Designing a nanobody against an isomerase

The binder, a nanobody, covers a mostly helical surface of the target isomerase. One helical stretch offers glutamates on either side of a proline and a leucine. Another offers arginines followed by largely nonpolar residues, and leads into a loop.

Target sequence: MPQILVDYSAELDFDRQGFAKELHPLIAEVIDTEVAACKTVFRPAVEYVLGDGASDEQMVLVEIKILAGRSTEQRAELTRRVLALLGAYVTVPLAYGVEVTELDRATYRFGHLAAR

Starting binder: EVQLVESGGGVVQPGGSLRLSCAASGFTFSNYLMYWYRQAAGIERELIASILRNGKPYYVDSVKGRFTISRDNSENTMYLQMNSLRAEDTGLYYCARLNEEPPEYPPSSRLDRYYWGQGTLVTVSS

The two are predicted to dock like this:
């Protein structure tokens, strides 16, 4: 069920595959789920504005969507640890953030269309 | 002070086995996800396995089925059992823990954000 969205400056060159491969076990540990349930999508931002527009920082924004029912403490730990992991992957000045969004089980569906 | 000490490396023939250990101190070992990395000559360190606090393992494809990561939280020790060793497994093997404090400044390298041991050398040759 975890759905992870990563908006990043299109010019920013960082190891996105390596980040995701370390991210999924981290999420699985903190919120007691499976790596196999984690899905990460990278979305390059061609145009963005930080603050007053004078910043020369690159940008990465991470949204982690998980089913409701985890404690505030679990969600806070997740954002802290993911922020630390992300900060390891980017070697230039960066504005970055991580948030957790809760999904309502009644309005969330997920499935697979298997290979034949 | 976080300290990680690898041991158990050596020279083996192809098809052989080795068991690596990582002794941890200076932190609450049972609270951390732990990693094994390896570094072949001329190549950047690569992740090969991770293990959750509860002992659940994850592997990269190149070692899956041949390597087994495990931990003993009461002994503050992580292990890597390496079977069916191949020449391409030759390298320096590191245990690692991520620094979970967000950095104030960009690191020069991703690897600067991990605590590392000194490494233990594994040589697979006939």
């Amino acid at each position: 069920m975890p759905q992870i969205l990563v908006d990043y400056s299109a010019e920013l060159d960082f190891d996105r595959q390596g980040f995701a491969k370390e991210l999924h076990p981290l999420i699985a540990e903190v919120i007691d789920t499976e790596v196999a349930a984690c899905k990460t999508v990278f979305r390059p931002a061609v145009e963005y504005v930080l603050g007053d527009g004078a910043s020369d920082e690159q940008m990465v924004l991470v949204e982690i969507k998980i089913l409701a029912g985890r404690s505030t403490e679990q969600r806070a730990e997740l954002t802290r640890r993911v922020l630390a992991l992300l900060g390891a992957y980017v070697t230039v000045p960066l504005a970055y953030g991580v948030e957790v969004t809760e999904l309502d089980r009644a309005t969330y569906r997920f499935g697979h269309l298997a290979a034949r | 002070e976080v300290q990680l000490v690898e041991s158990g490396g050596g020279v083996v023939q192809p098809g052989g086995s080795l068991r690596l250990s990582c002794a941890a101190s200076g932190f609450t070992f049972s609270n951390y996800l732990m990693y094994w990395y390896r570094q072949a000559a001329g190549i950047e360190r690569e992740l090969i396995a991770s293990i959750l606090r509860n002992g659940k393992p994850y592997y990269v494809d190149s070692v899956k089925g041949r390597f087994t990561i495990s931990r003993d939280n009461s002994e503050n020790t992580m292990y890597l059992q390496m079977n069916s060793l191949r020449a391409e497994d030759t390298g320096l093997y590191y245990c690692a823990r991520l620094n979970e404090e967000p950095p104030e400044y960009p690191p020069s390298s991703r690897l600067d954000r991990y605590y590392w041991g000194q490494g233990t050398l594994v040589t697979v040759s006939s």

All structures and binding effects here come from computation rather than measurement. Residues are numbered sequentially along each chain, not by an antibody scheme. Each mutant is made from, and compared with, the best design so far, called the reference.

Q: Binder R113, in CDR3, rests against target A88. What does R to P at position 113 do?

A: It is predicted to diminish binding. The mutant has no reliable modelled pose, but proline may restrict the loop's backbone unfavorably.

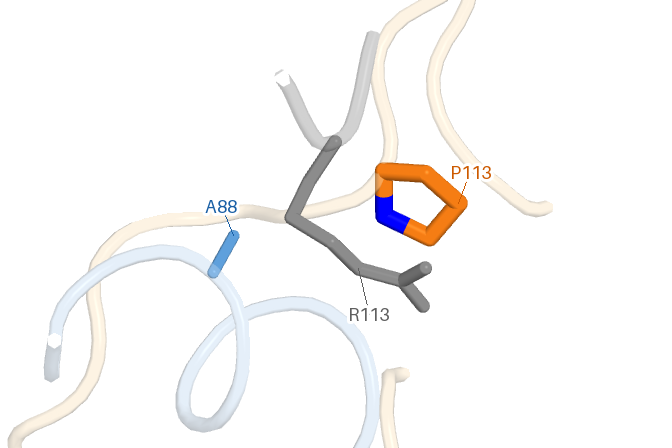
R to P at position 113, overlaid on the reference pose near target A88, with the old side chain gray, the new one orange and target residues blue. The close-ups each come from a single predicted structure, whose polar contacts are dashed; the text goes by what most predictions agree on, which may be fewer bonds.

Q: Binder L33, in CDR1, lies against target P25 and E29. What follows from L to Y at position 33?

A: The predicted effect is strongly negative. No dependable pose emerges; the larger ring may not fit this space.

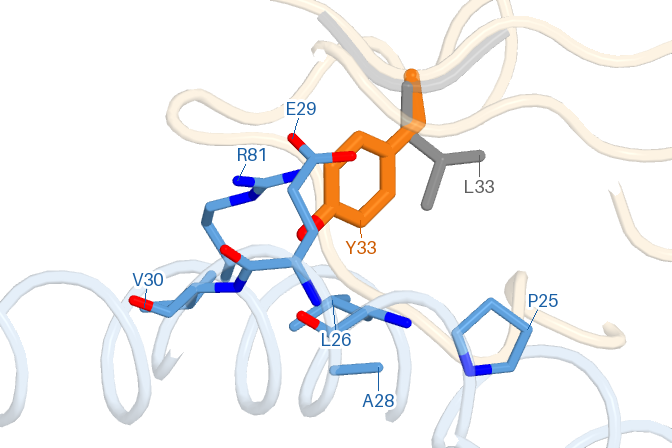
L to Y at position 33, overlaid on the reference pose near target P25, L26 and E29.

Q: At the same contact with target P25 and E29, what about L to I at position 33?

A: This is predicted to diminish binding sharply, and the pose is uncertain. Isoleucine matches leucine in size but branches nearer the backbone, so shape probably matters.

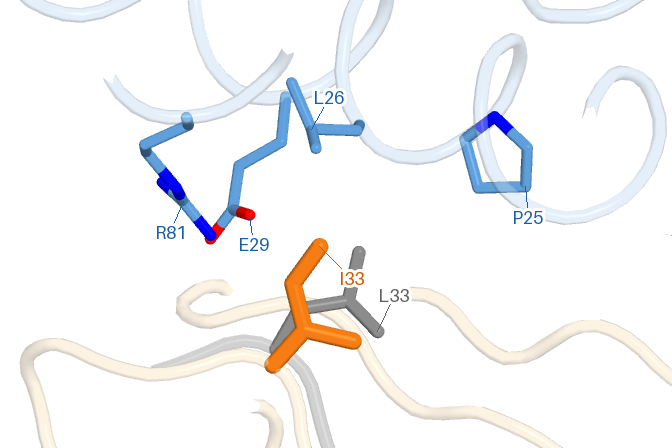
L to I at position 33, with target P25, L26, E29 and R81.

Q: Binder Y35, in CDR1, leans on target E22. How does Y to S at position 35 fare?

A: The mutation has a large negative predicted effect. The binder cannot be placed reliably, though serine is plausibly too short to reach the glutamate.

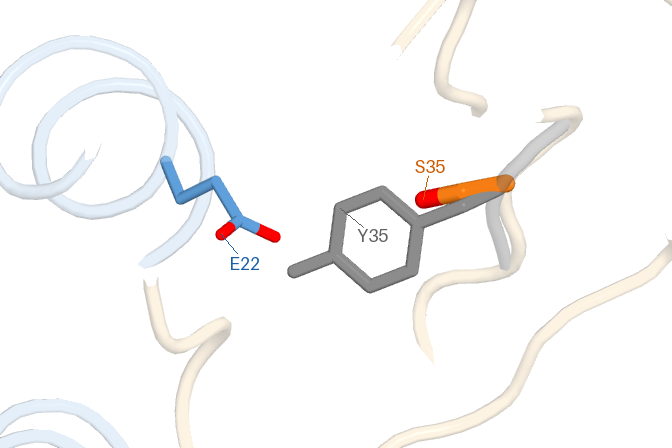
Y to S at position 35, overlaid on the reference pose near target E22.

Q: Binder P102, in CDR3, contacts target L83 and A84. What happens with P to F at position 102?

A: It is predicted to diminish binding greatly. The resulting arrangement is unclear. Phenylalanine may crowd the helix, or the loop may miss proline's rigidity.

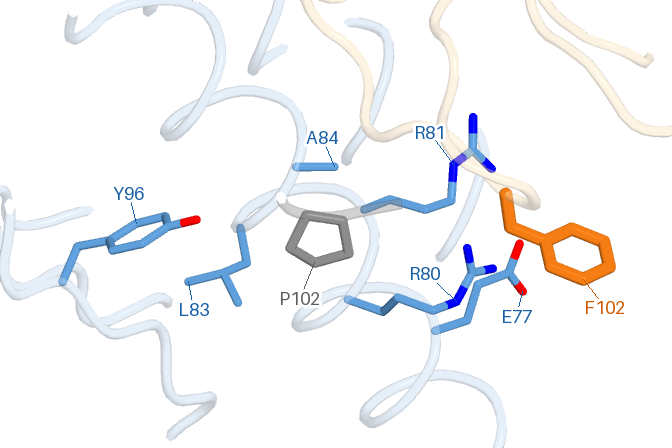
P to F at position 102, overlaid on the reference pose near target R80, L83 and A84.

Q: Binder Y58, in CDR2, covers target P25 and V35. What does Y to M at position 58 do?

A: The predicted effect is very negative, with no trustworthy pose. A flexible chain may be a poor substitute for a flat ring on this nonpolar patch.

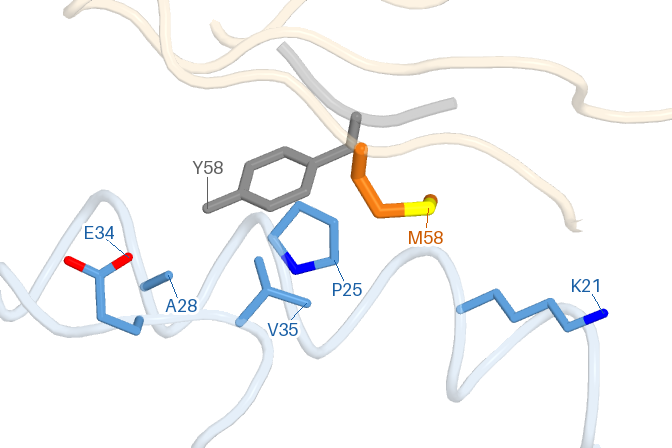
Y to M at position 58, with target P25 and V35.

Q: Binder L52, in CDR2, touches target P25 and E29. What about L to R at position 52?

A: Arginine is predicted to diminish binding severely. Its contacts are uncertain, but this site probably needs nonpolar packing more than a charge to complement the nearby glutamate.

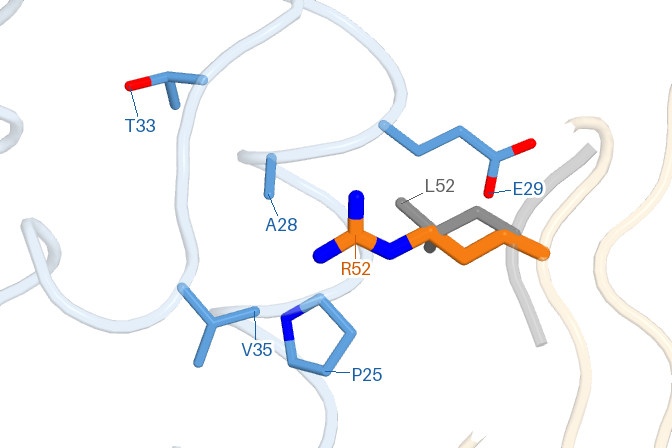
L to R at position 52, with target P25, A28 and E29.

Q: Binder L33 still meets target P25 and E29. How does L to V at position 33 compare?

A: The predicted effect is strongly negative, and the pose is unresolved. With larger, equal-sized and smaller replacements all doing poorly, leucine's particular shape seems to suit the site.

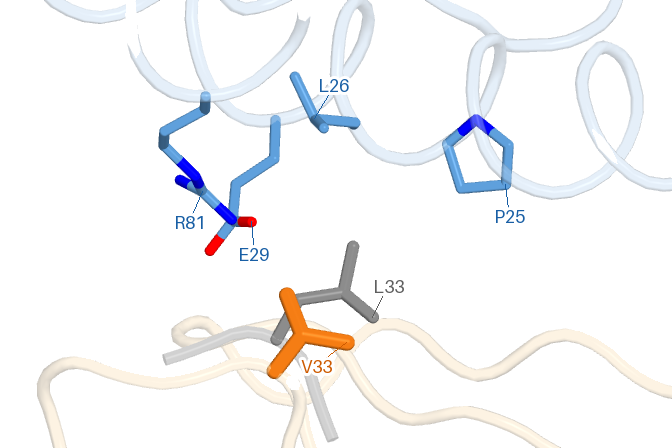
L to V at position 33, with target P25, L26 and E29.

Q: Binder R53, in CDR2, lies against target E29 and makes a backbone hydrogen bond to it. It also forms salt bridges with target E29 and E77, close to target R81. What follows from R to K at position 53?

A: This mutation is predicted to boost binding, and the mutant becomes the reference. K53 keeps the packing and backbone bond with target E29, but loses both salt bridges and the close approach to target R81. Relief of repulsion between positive charges may outweigh the lost bridges.

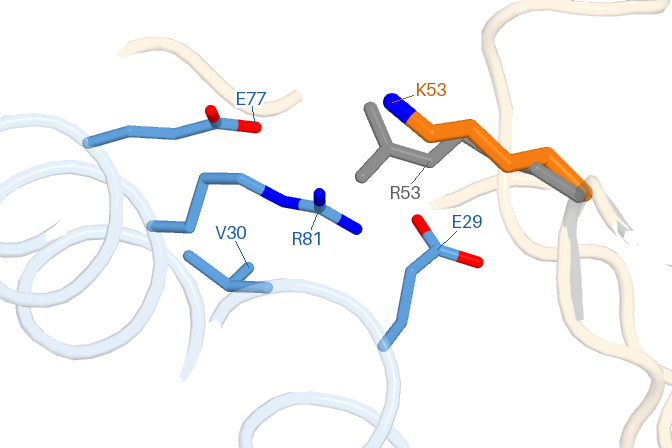
R to K at position 53, with target E29, E77 and R81.

Q: Binder Y58 spans target P25 and V35. What happens with Y to G at position 58?

A: Glycine is predicted to diminish binding greatly. No clear pose is found, but removing the side chain presumably leaves the patch uncovered.

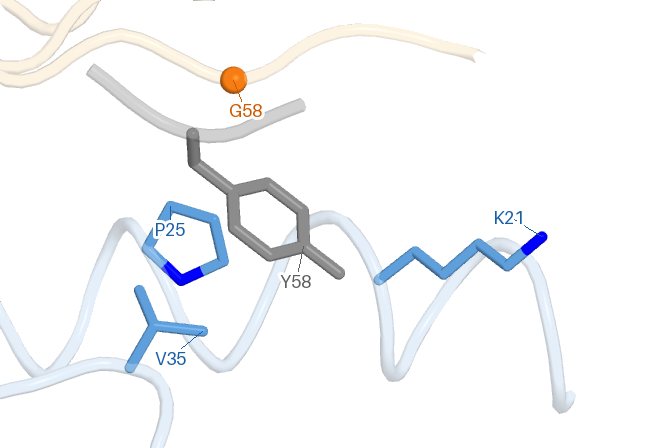
Y to G at position 58, with target K21, P25 and V35.

Q: Binder L52 sits against target P25 and E29. What does L to S at position 52 do?

A: Its predicted effect is heavily negative, and the binder's placement is uncertain. Like arginine, serine probably cannot replace leucine's nonpolar surface.

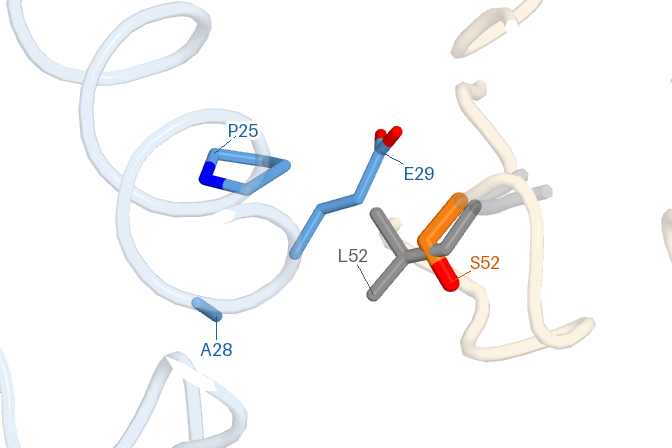
L to S at position 52, with target P25, A28 and E29.

Q: Binder R110, in CDR3, forms a salt bridge with target E22, touches target A88 and Y89, and hydrogen-bonds to the latter. How does R to M at position 110 fare?

A: It is predicted to diminish binding sharply. M110 keeps only the packing against target Y89, and binder P107 loses contact with target T91. The missing salt bridge and hydrogen bond are the likely cause.

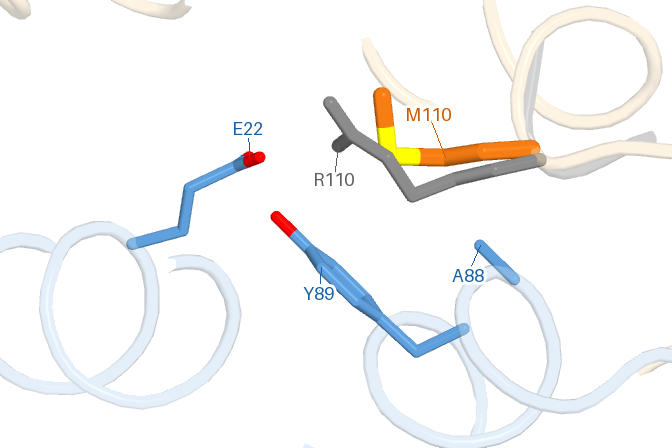
R to M at position 110, with target E22, A88 and Y89.

Q: In the reference, binder P107 of CDR3 rests on target A88 and T91. What about P to S at position 107?

A: The predicted effect is strongly positive, and S107 joins K53 in the reference. Serine only grazes target T91, so the contacts do not explain the gain. Removing proline might let the loop settle more comfortably.

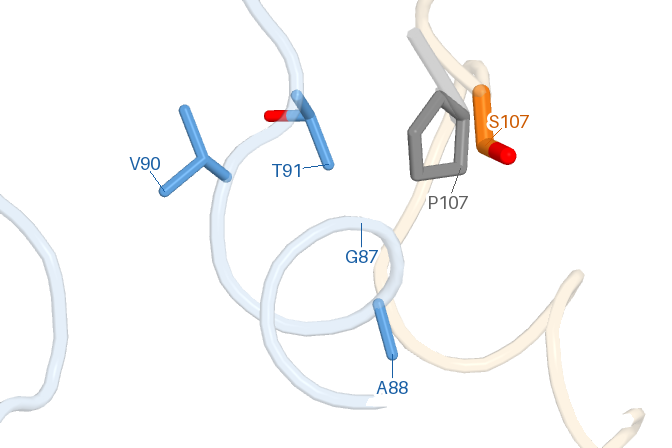
P to S at position 107, with target A88 and T91.

Q: Binder N99, in CDR3, makes only marginal contact with target A84. What follows from N to D at position 99?

A: The predicted effect is roughly neutral, so the reference keeps N99. Aspartate has just as little contact with target A84, which may be why its charge hardly matters.

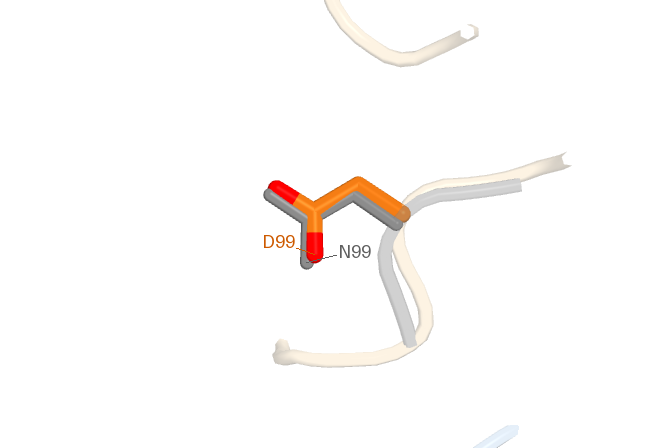
N to D at position 99, with no target residue near enough to draw.

Q: Binder R113 touches target A88. What happens with R to Y at position 113?

A: Tyrosine is predicted to diminish binding greatly. It lies against target G87 and A88 and hydrogen-bonds to the G87 backbone, while binder L52 gains contact with target A28. However, binder E100 loses its salt bridge and backbone hydrogen bond to target R80 and nears the like-charged target E77. Binder S50 also leaves target P25. The local gains seem to cost a better fit elsewhere.

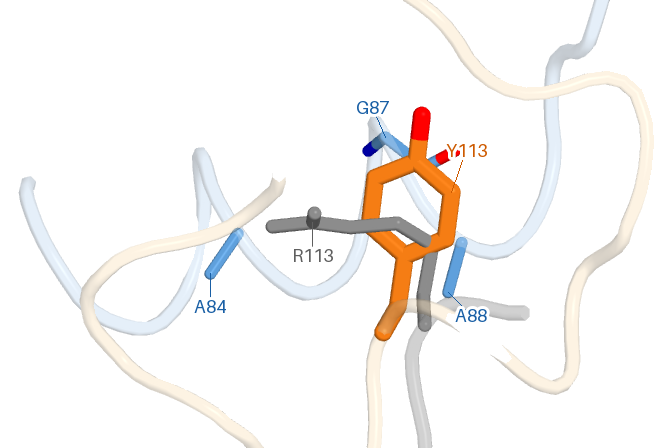
R to Y at position 113, with target A84, G87 and A88.

Q: Binder P106, in CDR3, lies along target loop residues T91, V92 and P93. What does P to D at position 106 do?

A: A large negative effect is predicted. D106 still touches target V92 and P93 but loses T91. A charged group probably suits this mostly nonpolar surface less well than proline's ring.

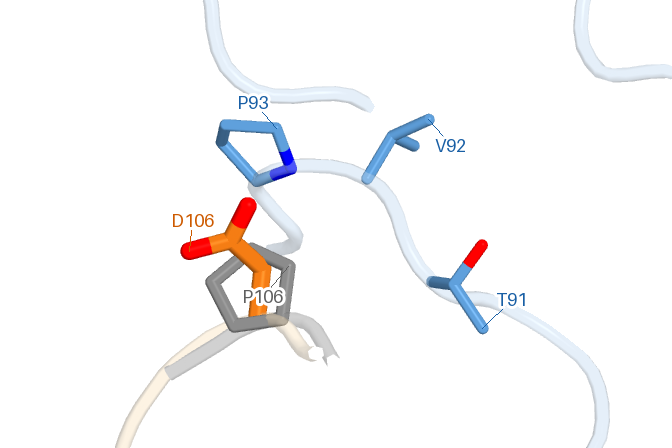
P to D at position 106, with target T91, V92 and P93.

Q: Binder Y58 still contacts target P25 and V35. How does Y to M at position 58 fare now that the binder carries K53 and S107?

A: Again it is predicted to diminish binding sharply. M58 reaches target P25 but not V35, while binder L52 picks up target A28. This supports the idea that the ring is needed to span the patch.

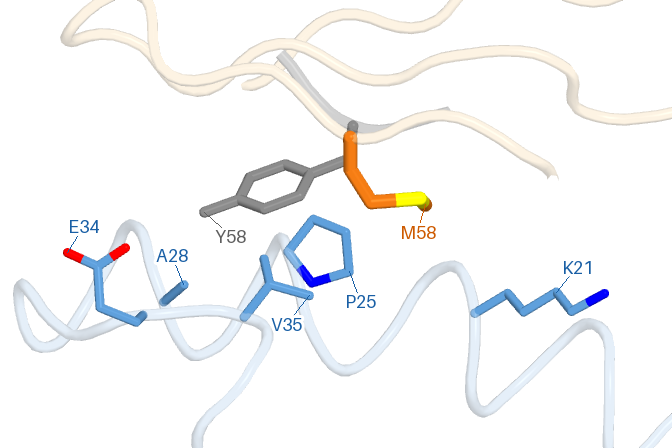
Y to M at position 58, with target P25, A28 and V35.

Q: Binder L111, in CDR3, has no consistent contact with the target. What about L to Y at position 111?

A: It is predicted to boost binding and is kept. Y111 makes no lasting target contact either, and binder R110 loses its packing against target A88, so the contacts do not account for the gain. An effect on loop shape is possible.

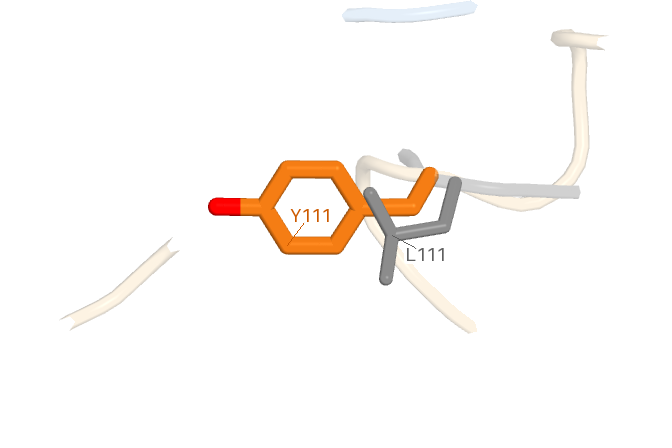
L to Y at position 111, with no target residue near enough to draw.

The best design overall combines R to K at position 53, P to S at position 107 and L to Y at position 111. Together they are predicted to boost binding greatly over the start, and the interface is modelled with confidence.

Final binder: EVQLVESGGGVVQPGGSLRLSCAASGFTFSNYLMYWYRQAAGIERELIASILKNGKPYYVDSVKGRFTISRDNSENTMYLQMNSLRAEDTGLYYCARLNEEPPEYPSSSRYDRYYWGQGTLVTVSS

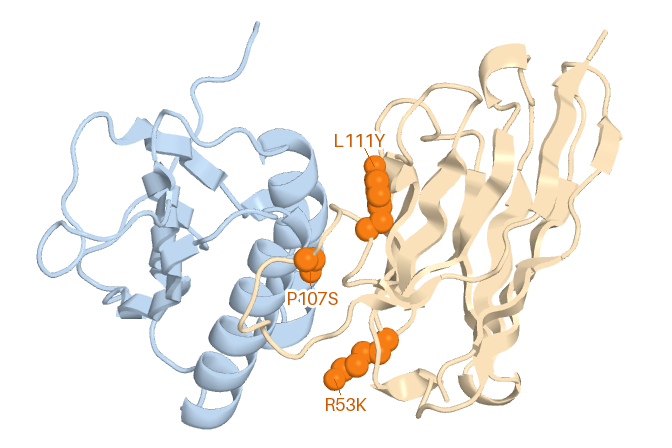
The final complex, with the target pale blue, the binder pale orange and the mutated side chains as orange spheres.

On this target, the predictions favor well-fitted nonpolar side chains around target P25: leucines at binder positions 33 and 52, and a tyrosine at 58 that also reaches target V35. They favor polar partners for target E22, which in the final model takes hydrogen bonds from binder Y35, Y37 and Y114 and a salt bridge from binder R110. Of these, only positions 35 and 110 are tested by mutation.

Along the other helix and its loop, the predictions favor keeping binder P102, P106 and R113, while the untested binder E100 pairs with target R80 and R81. They also prefer lysine at binder position 53, serine at 107 and tyrosine at 111, although none adds a contact of its own. The changes to avoid are reshaping the leucines, shrinking the contacting tyrosines, removing the charge of binder R110, putting charges on nonpolar patches, and adding bulk that gains a local contact at the expense of the wider interface.